Researcher: The target is an HI0074-family nucleotidyltransferase substrate binding protein from Bacillales. Its site is mostly helical and rich in acidic residues, and the binder is an antibody Fv.

Target: MEALTIKQQHFLRQYKDWLDQVVEALALVVQFYRDGHEEQGDGLLSETIAGFERFGEENMTMRIIFGQEEERAQEWEQFQQHIYIGQDIPSLTDPIEKIAYITKETLPAFQRWRTIVEATLSET

Starting design: VH: QITLKESGPTLVKPTQTLTLTCTVSGFSLTRGIIHWIRQPPGKALEWLGVIFGGGITKYNAAFMSRLTITKDNSKNQVVLTMNNMDPVDTATYYCARNRPRHHGFDYWGQGTLVTVSS VL: DIQMTQSPSSLSASVGDRVTITCKASQDISSKLAWYQQKPGKAPKLLIYDASSRATGVPDRFSGSGYGTDFTFTISSLQPEDIATYFCQQSKSTPLTFGQGTKLEIK

Predicted starting complex, target first:
Amino acid sequence: MEALTIKQQHFLRQYKDWLDQVVEALALVVQFYRDGHEEQGDGLLSETIAGFERFGEENMTMRIIFGQEEERAQEWEQFQQHIYIGQDIPSLTDPIEKIAYITKETLPAFQRWRTIVEATLSET
Amino acid sequence: QITLKESGPTLVKPTQTLTLTCTVSGFSLTRGIIHWIRQPPGKALEWLGVIFGGGITKYNAAFMSRLTITKDNSKNQVVLTMNNMDPVDTATYYCARNRPRHHGFDYWGQGTLVTVSS
Amino acid sequence: DIQMTQSPSSLSASVGDRVTITCKASQDISSKLAWYQQKPGKAPKLLIYDASSRATGVPDRFSGSGYGTDFTFTISSLQPEDIATYFCQQSKSTPLTFGQGTKLEIK
Repeated sequence: MEALTIKQQHFLRQYKDWLDQVVEALALVVQFYRDGHEEQGDGLLSETIAGFERFGEENMTMRIIFGQEEERAQEWEQFQQHIYIGQDIPSLTDPIEKIAYITKETLPAFQRWRTIVEATLSET
Repeated sequence: QITLKESGPTLVKPTQTLTLTCTVSGFSLTRGIIHWIRQPPGKALEWLGVIFGGGITKYNAAFMSRLTITKDNSKNQVVLTMNNMDPVDTATYYCARNRPRHHGFDYWGQGTLVTVSS
Repeated sequence: DIQMTQSPSSLSASVGDRVTITCKASQDISSKLAWYQQKPGKAPKLLIYDASSRATGVPDRFSGSGYGTDFTFTISSLQPEDIATYFCQQSKSTPLTFGQGTKLEIK
């Protein structure tokens, strides 16, 4: 068993709290698109995705927590692919397609990743 | 300096698969948006498809069944593959870039003429 | 698909003339329109993006206007080097579509 240090637990709690805010923001992005506020939806989505730059492959704490075991590293890599896809969504031409990508792929992937982060945080 | 350059065969037989490579420099494909466009001799430009920085692709429905766009970010290459070529596919093929949420292709390759004949 | 119709298909004008080319979209495309210049044997060159914004390095004599379905491209004082074919292009929806072009000749 690889127990998390107190600093790693604190970091992971902050990260999980950030993921909770992101999931709420994605729901708001979808609502902006449905209400015909495409520019506001694009802006919020772009800002939300950009917020993950500091939690990428270069972050040592993320690599220590999620990069050590093959299965968990694959789960983290799959989540990061959805971040890359998310950066493309504002550049699509059709708001209906933007909604479909978020509701069918992005939001489920972020919720799945949040569940993994919650499970990791529970391992004390 | 931003550049795009198309490369590949100039003569293809009917039914064969065309593979064209667009090599880019001066910007990162991880954020660049690359389109493929063709121009049959003496005719209007036709949009074929696009690949976005994150990897989303979109295709013109008229070509969708036989068209694939892929990329290799580390090699700065975007690849067009078009199956089952026909003489009507004879055209100059271009790759072109636009910036995110920008409506216009600001950089174009020089183009490559592909002739499809027996 | 959104059809782009240009007028005229060709025109001939003298150096110094004001030249106007129009482009009509079959559906509302807001301001998602570009104008290109293409010389024989060359790739298109972007002149105007987002209906009215001049691309980097494009002379002030080139301008664009319009919104919705009706767009206008203008050369305020025609120069000898402006002999080319000019195209509009919409980016509102896929497939992206181009006008058939206007061939500009100088008397």

Modeller: All the structures and binding changes here come from prediction, not measurement. HC and LC mark the binder's heavy and light chains, each numbered sequentially; residues without a prefix are the target's.

Researcher: HC Phe52Lys/LC Ser91Thr: keep or toss, binding-wise?

Modeller: Toss; predicted binding worsens greatly. HC Phe52 in CDR-H2 rests against Asp88, Ser91 and Leu92, while LC Ser91 grazes Thr93. The variant cannot be placed reliably, but lysine may suit this partly nonpolar patch poorly despite the nearby acid.

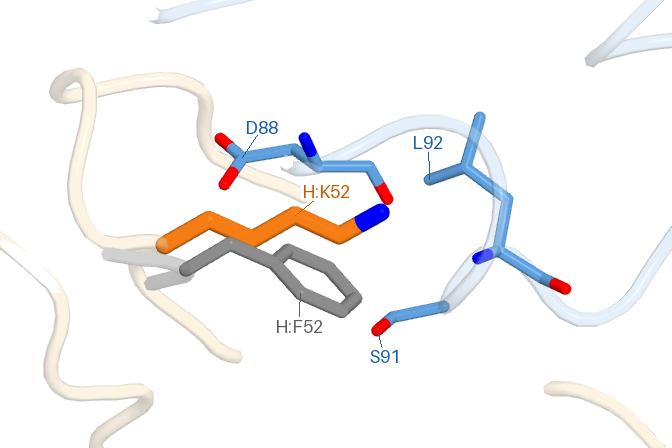
HC Phe52Lys overlaid on the earlier pose by Asp88, Ser91 and Leu92, with the old side chain gray, the new orange and target residues blue. Only one of the repeated predictions is pictured each time, with dashes for its possible hydrogen bonds; the description keeps to bonds found in a majority of the models.

Researcher: What is expected of HC Gly54His/LC Lys92Gln relative to the running best?

Modeller: Likely impaired binding. HC Gly54 hydrogen-bonds to Asp88 through its backbone, and LC Lys92 only brushes Thr93. The new contacts are uncertain; a side chain might distort the glycine-rich CDR-H2 turn.

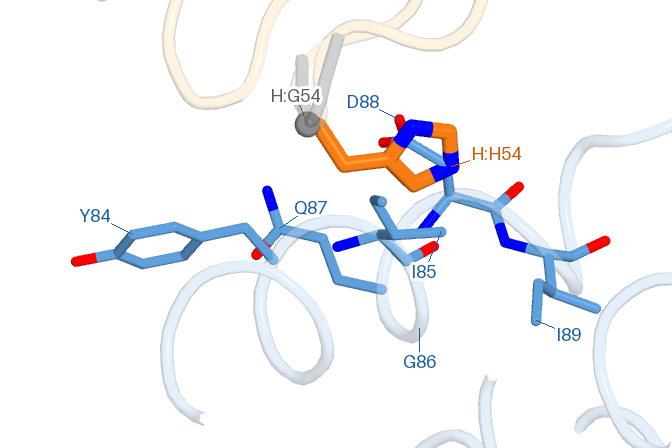
HC Gly54His overlaid on the earlier pose near Tyr84, Ile85 and Asp88.

Researcher: Would I regret ordering HC Asn98Ser/HC His103Arg?

Modeller: Probably; modelled binding gets worse. Neither original CDR-H3 residue touches the target steadily, and the variant has no dependable pose, so contacts don't explain the loss.

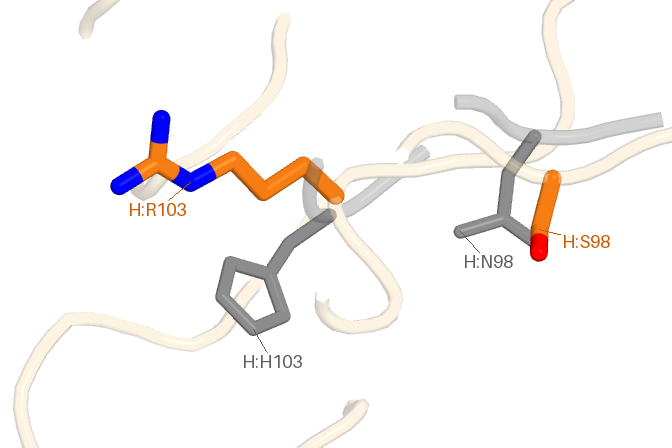
HC Asn98Ser/HC His103Arg, with no target residue close enough to draw.

Researcher: After HC Arg31Asp/HC Gly54Ser, does binding go down?

Modeller: Yes, it is predicted to fall. HC Arg31 in CDR-H1 forms a salt bridge with Glu53, which aspartate could repel. The new arrangement is unresolved, though, and losing the glycine beside Asp88 may also matter.

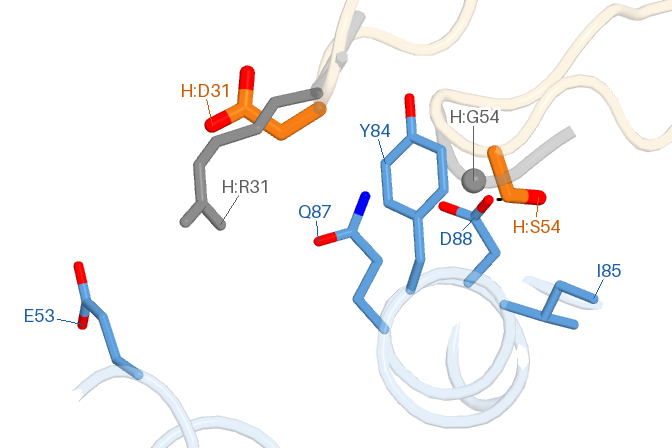
HC Arg31Asp/HC Gly54Ser with Glu53, Gln87 and Asp88.

Researcher: Keep or toss HC Gly54His/HC Lys58Asn?

Modeller: Toss; computed binding is far worse. HC Lys58 lies against Glu97 in a salt bridge that neutral asparagine cannot form. No trustworthy pose emerges, but that loss plausibly adds to strain in the turn.

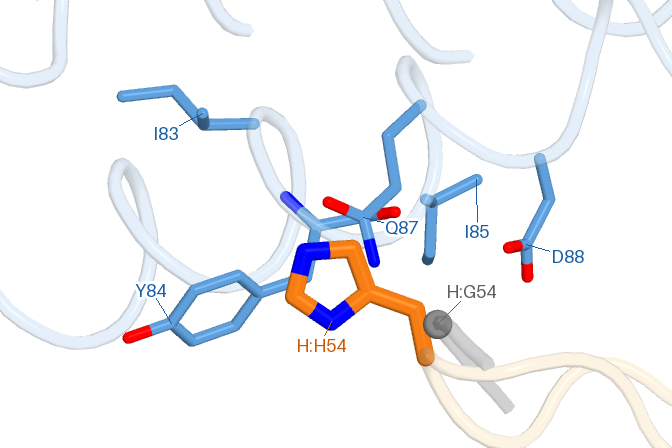
HC Gly54His superimposed on the earlier pose beside Ile85, Gln87 and Asp88.

Researcher: How should HC Arg31His/HC Gly54Gln compare with the running best?

Modeller: Binding is likely impaired. The original residues engage Glu53 and Asp88, and where their replacements sit is unclear. Histidine, shorter than arginine and mostly neutral, is presumably a poorer partner for Glu53, and the turn again loses a glycine.

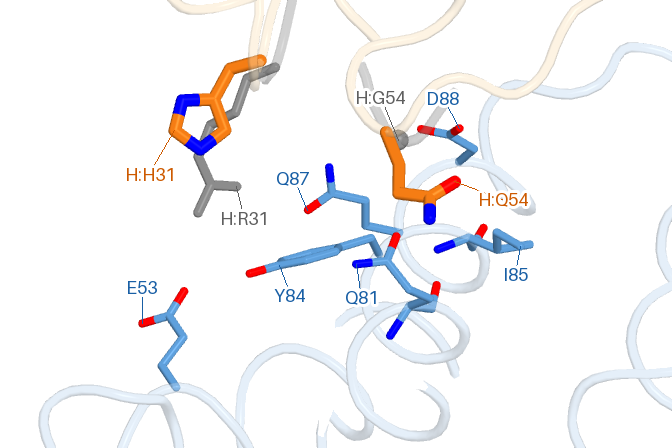
HC Arg31His/HC Gly54Gln overlaid on the earlier pose with Glu53, Tyr84 and Asp88.

Researcher: Is HC Phe52Lys/HC Gly54Ser something I'd regret ordering?

Modeller: Probably; predicted binding gets much worse. Both substitutions alter neighbours of Asp88, and no convincing complex results. I suspect lost nonpolar packing together with a less flexible backbone.

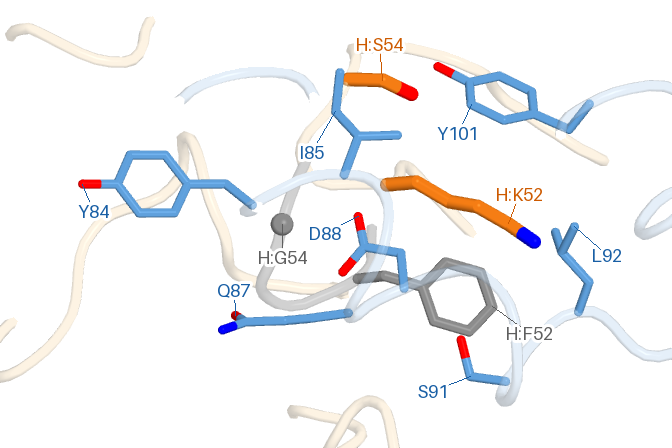
HC Phe52Lys/HC Gly54Ser with Asp88, Ser91 and Leu92.

Researcher: Does binding drop with HC Arg31Phe/HC Gly55Ile?

Modeller: Yes, it drops in the prediction. Phenylalanine has no charge to pair with Glu53, and branched isoleucine may disturb the backbone hydrogen bond from HC Gly55 to Asp88. The variant's geometry is uncertain, and the starting design remains the running best.

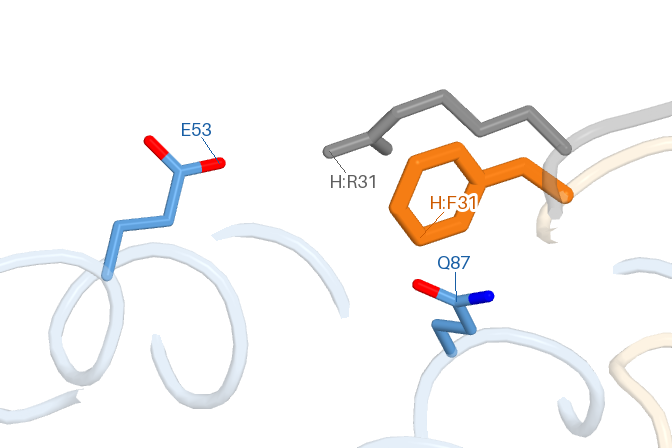
HC Arg31Phe overlaid on the earlier pose near Glu53 and Gln87.

Researcher: HC Ile33Asn/HC Phe52Leu: keep or toss?

Modeller: Keep; predicted binding improves greatly, making this the running best. HC Ile33 only skims Ser91, whereas HC Asn33 hydrogen-bonds to it. HC Leu52 still sits against Asp88 and Ser91, though not Leu92, and HC Lys58 loses its packing with Glu97. A polar partner for serine beside a smaller hydrophobic residue seems to fit better, but neither substitution can take sole credit.

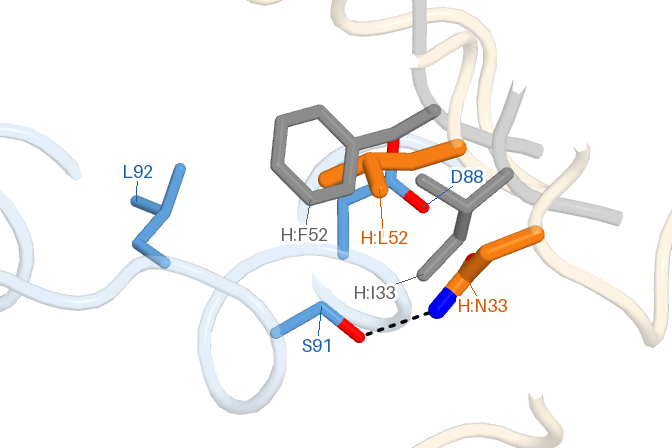
HC Ile33Asn/HC Phe52Leu with Asp88, Ser91 and Leu92.

Researcher: What is the expected outcome of HC His103Asn/LC Thr94Asp against that design?

Modeller: Likely improved binding, so both carry forward. LC Thr94 in CDR-L3 hardly reaches Thr93, while LC Asp94 nestles against it with a hydrogen bond, perhaps because carboxylate is a strong acceptor. HC Asn103 gives up histidine's faint contact with Glu39, and HC Lys58 gains packing against Leu92. Either substitution could contribute.

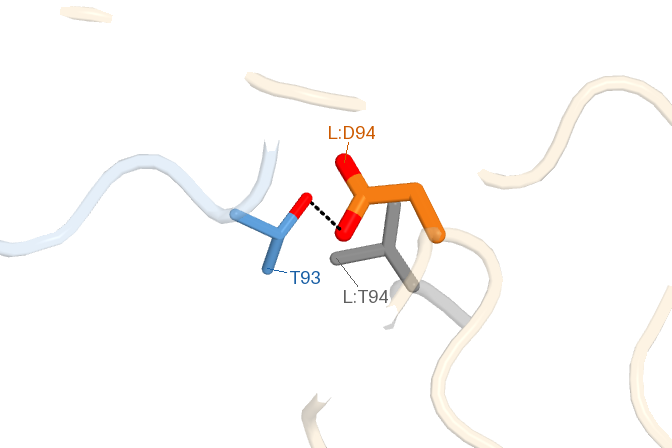
LC Thr94Asp with Thr93.

Researcher: Would I regret HC Ile56Pro/LC Lys92Leu?

Modeller: Probably; computed binding gets far worse. HC Ile56 lies against Ile85, Asp88 and Tyr101 and makes a backbone hydrogen bond to Asp88, whereas LC Lys92 merely grazes Thr93. The new pose is unreliable, but proline lacks a backbone NH and could spoil both bond and packing.

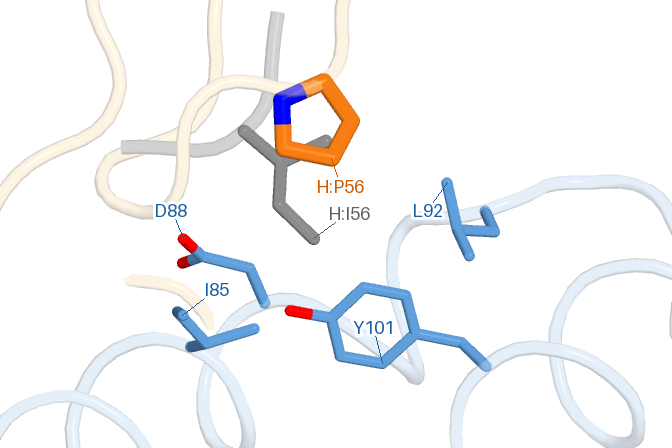
HC Ile56Pro with Ile85, Asp88, Leu92 and Tyr101.

Researcher: After HC Arg31Lys/HC Thr57Ile, does binding go down?

Modeller: No, it is predicted to go up, and both join the running best. HC Lys31 preserves the salt bridge with Glu53, consistent with a preference for positive charge there. HC position 57 has no stable target contact before or after, so the contacts leave the gain unexplained.

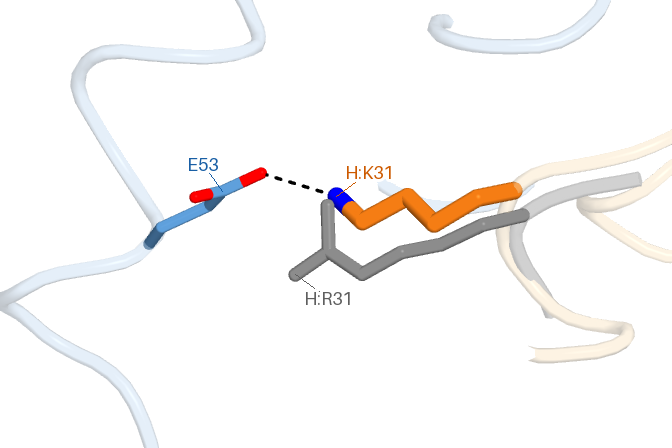
HC Arg31Lys with Glu53.

Researcher: Keep or toss HC Gly53Asp/LC Ser91Gly?

Modeller: Toss; modelled binding worsens sharply. In the running best, the HC Gly53 backbone hydrogen-bonds to Asp88, and LC Ser91 lightly touches Thr93. Without a credible new pose, I can only infer that aspartate crowds the turn or repels Asp88.

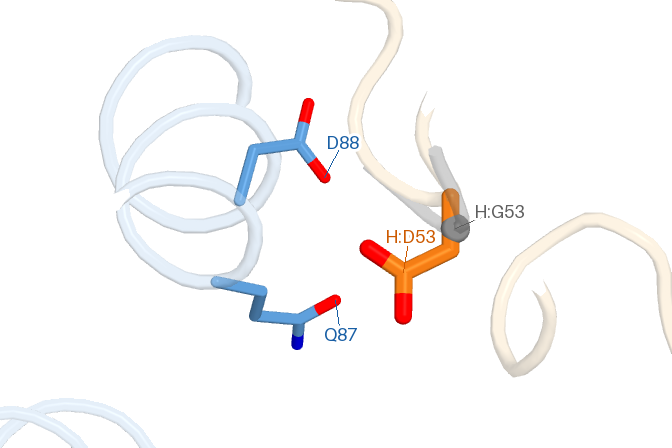
HC Gly53Asp with Gln87 and Asp88.

Researcher: How is HC Asn33Gln/HC His102Glu expected to fare against the running best?

Modeller: Binding is likely much impaired. HC Gln33 retains the hydrogen bond to Ser91, and neither residue at HC position 102 contacts the target steadily. Elsewhere, HC Arg101 loses its packing against Asp42 and Pro90, and LC Lys32 loses a salt bridge with Glu38. Added negative charge near this acidic surface, or the longer glutamine, may shift the binder.

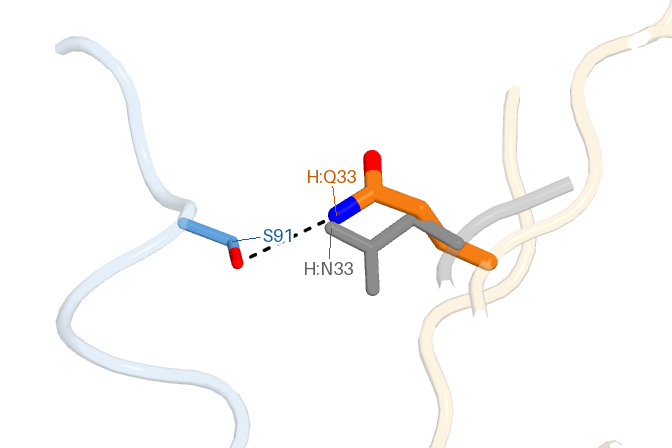
HC Asn33Gln with Ser91.

Researcher: Is HC Gly54Ile/LC Lys32His an order I'd regret?

Modeller: Probably; predicted binding gets far worse. The original residues hold Asp88 by a backbone hydrogen bond and Glu38 by a salt bridge. The new contacts can't be assigned, but bulk in the turn and lost charge in CDR-L1 could undermine both.

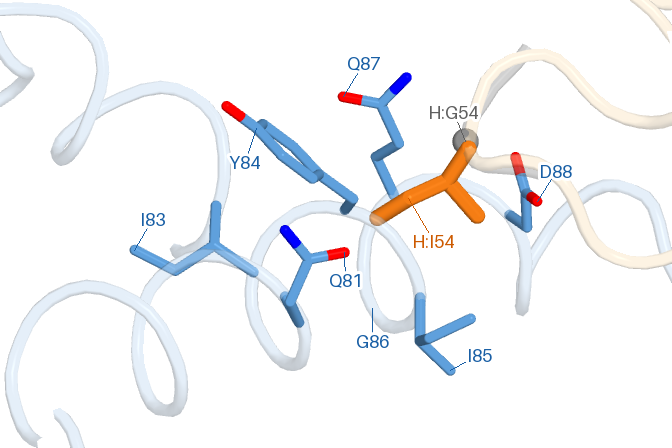
HC Gly54Ile overlaid on the earlier pose near Tyr84, Ile85 and Asp88.

Researcher: Does binding fall with HC Leu52Asp/HC Gly53Gln?

Modeller: Yes, computed binding falls steeply. HC Leu52 rests on Asp88 and Ser91, and HC Gly53 bonds to Asp88. The variant's placement is doubtful; aspartate probably trades packing for repulsion, while glutamine may strain the turn.

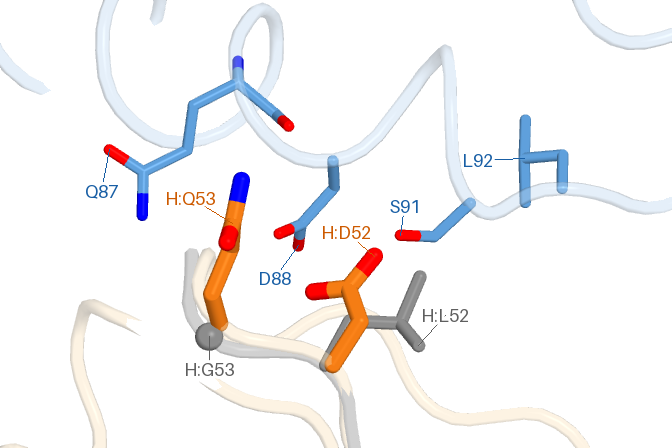
HC Leu52Asp/HC Gly53Gln overlaid on the earlier pose with Asp88, Ser91 and Leu92.

Researcher: Which design is best overall?

Modeller: The one carrying HC Arg31Lys/HC Ile33Asn/HC Phe52Leu/HC Thr57Ile/HC His103Asn/LC Thr94Asp. It is predicted to bind far better than the start, with a confidently modelled interface.

Final design: VH: QITLKESGPTLVKPTQTLTLTCTVSGFSLTKGNIHWIRQPPGKALEWLGVILGGGIIKYNAAFMSRLTITKDNSKNQVVLTMNNMDPVDTATYYCARNRPRHNGFDYWGQGTLVTVSS VL: DIQMTQSPSSLSASVGDRVTITCKASQDISSKLAWYQQKPGKAPKLLIYDASSRATGVPDRFSGSGYGTDFTFTISSLQPEDIATYFCQQSKSDPLTFGQGTKLEIK

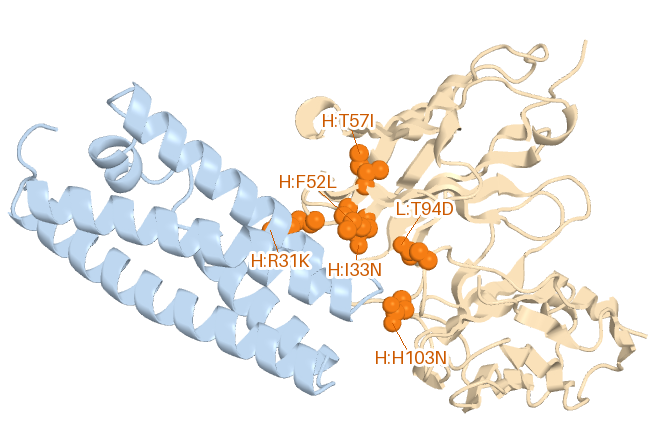
The final complex, with the target pale blue, the binder pale orange and side chains that differ from the start as orange spheres.

Researcher: What does this target want from a binder?

Modeller: The predictions favor a CDR-H2 built around Asp88: glycines at HC 53 to 55 for backbone hydrogen bonds, flanked by nonpolar HC Leu52 and HC Ile56. They also favor short hydrogen-bonding side chains, HC Asn33 for Ser91 and LC Asp94 for Thr93. Positive charges meet the surrounding acids: HC Lys31 with Glu53, HC Lys58 with Glu97, HC Arg101 with Glu39 and LC Lys32 with Glu38.

Every step pairs two substitutions, so single-position preferences are inferences. With that caveat, the predictions argue against replacing those glycines, removing the salt-bridging charges, or putting a charge at HC 52, proline at HC 56, or glutamine at HC 33 together with glutamate at HC 102.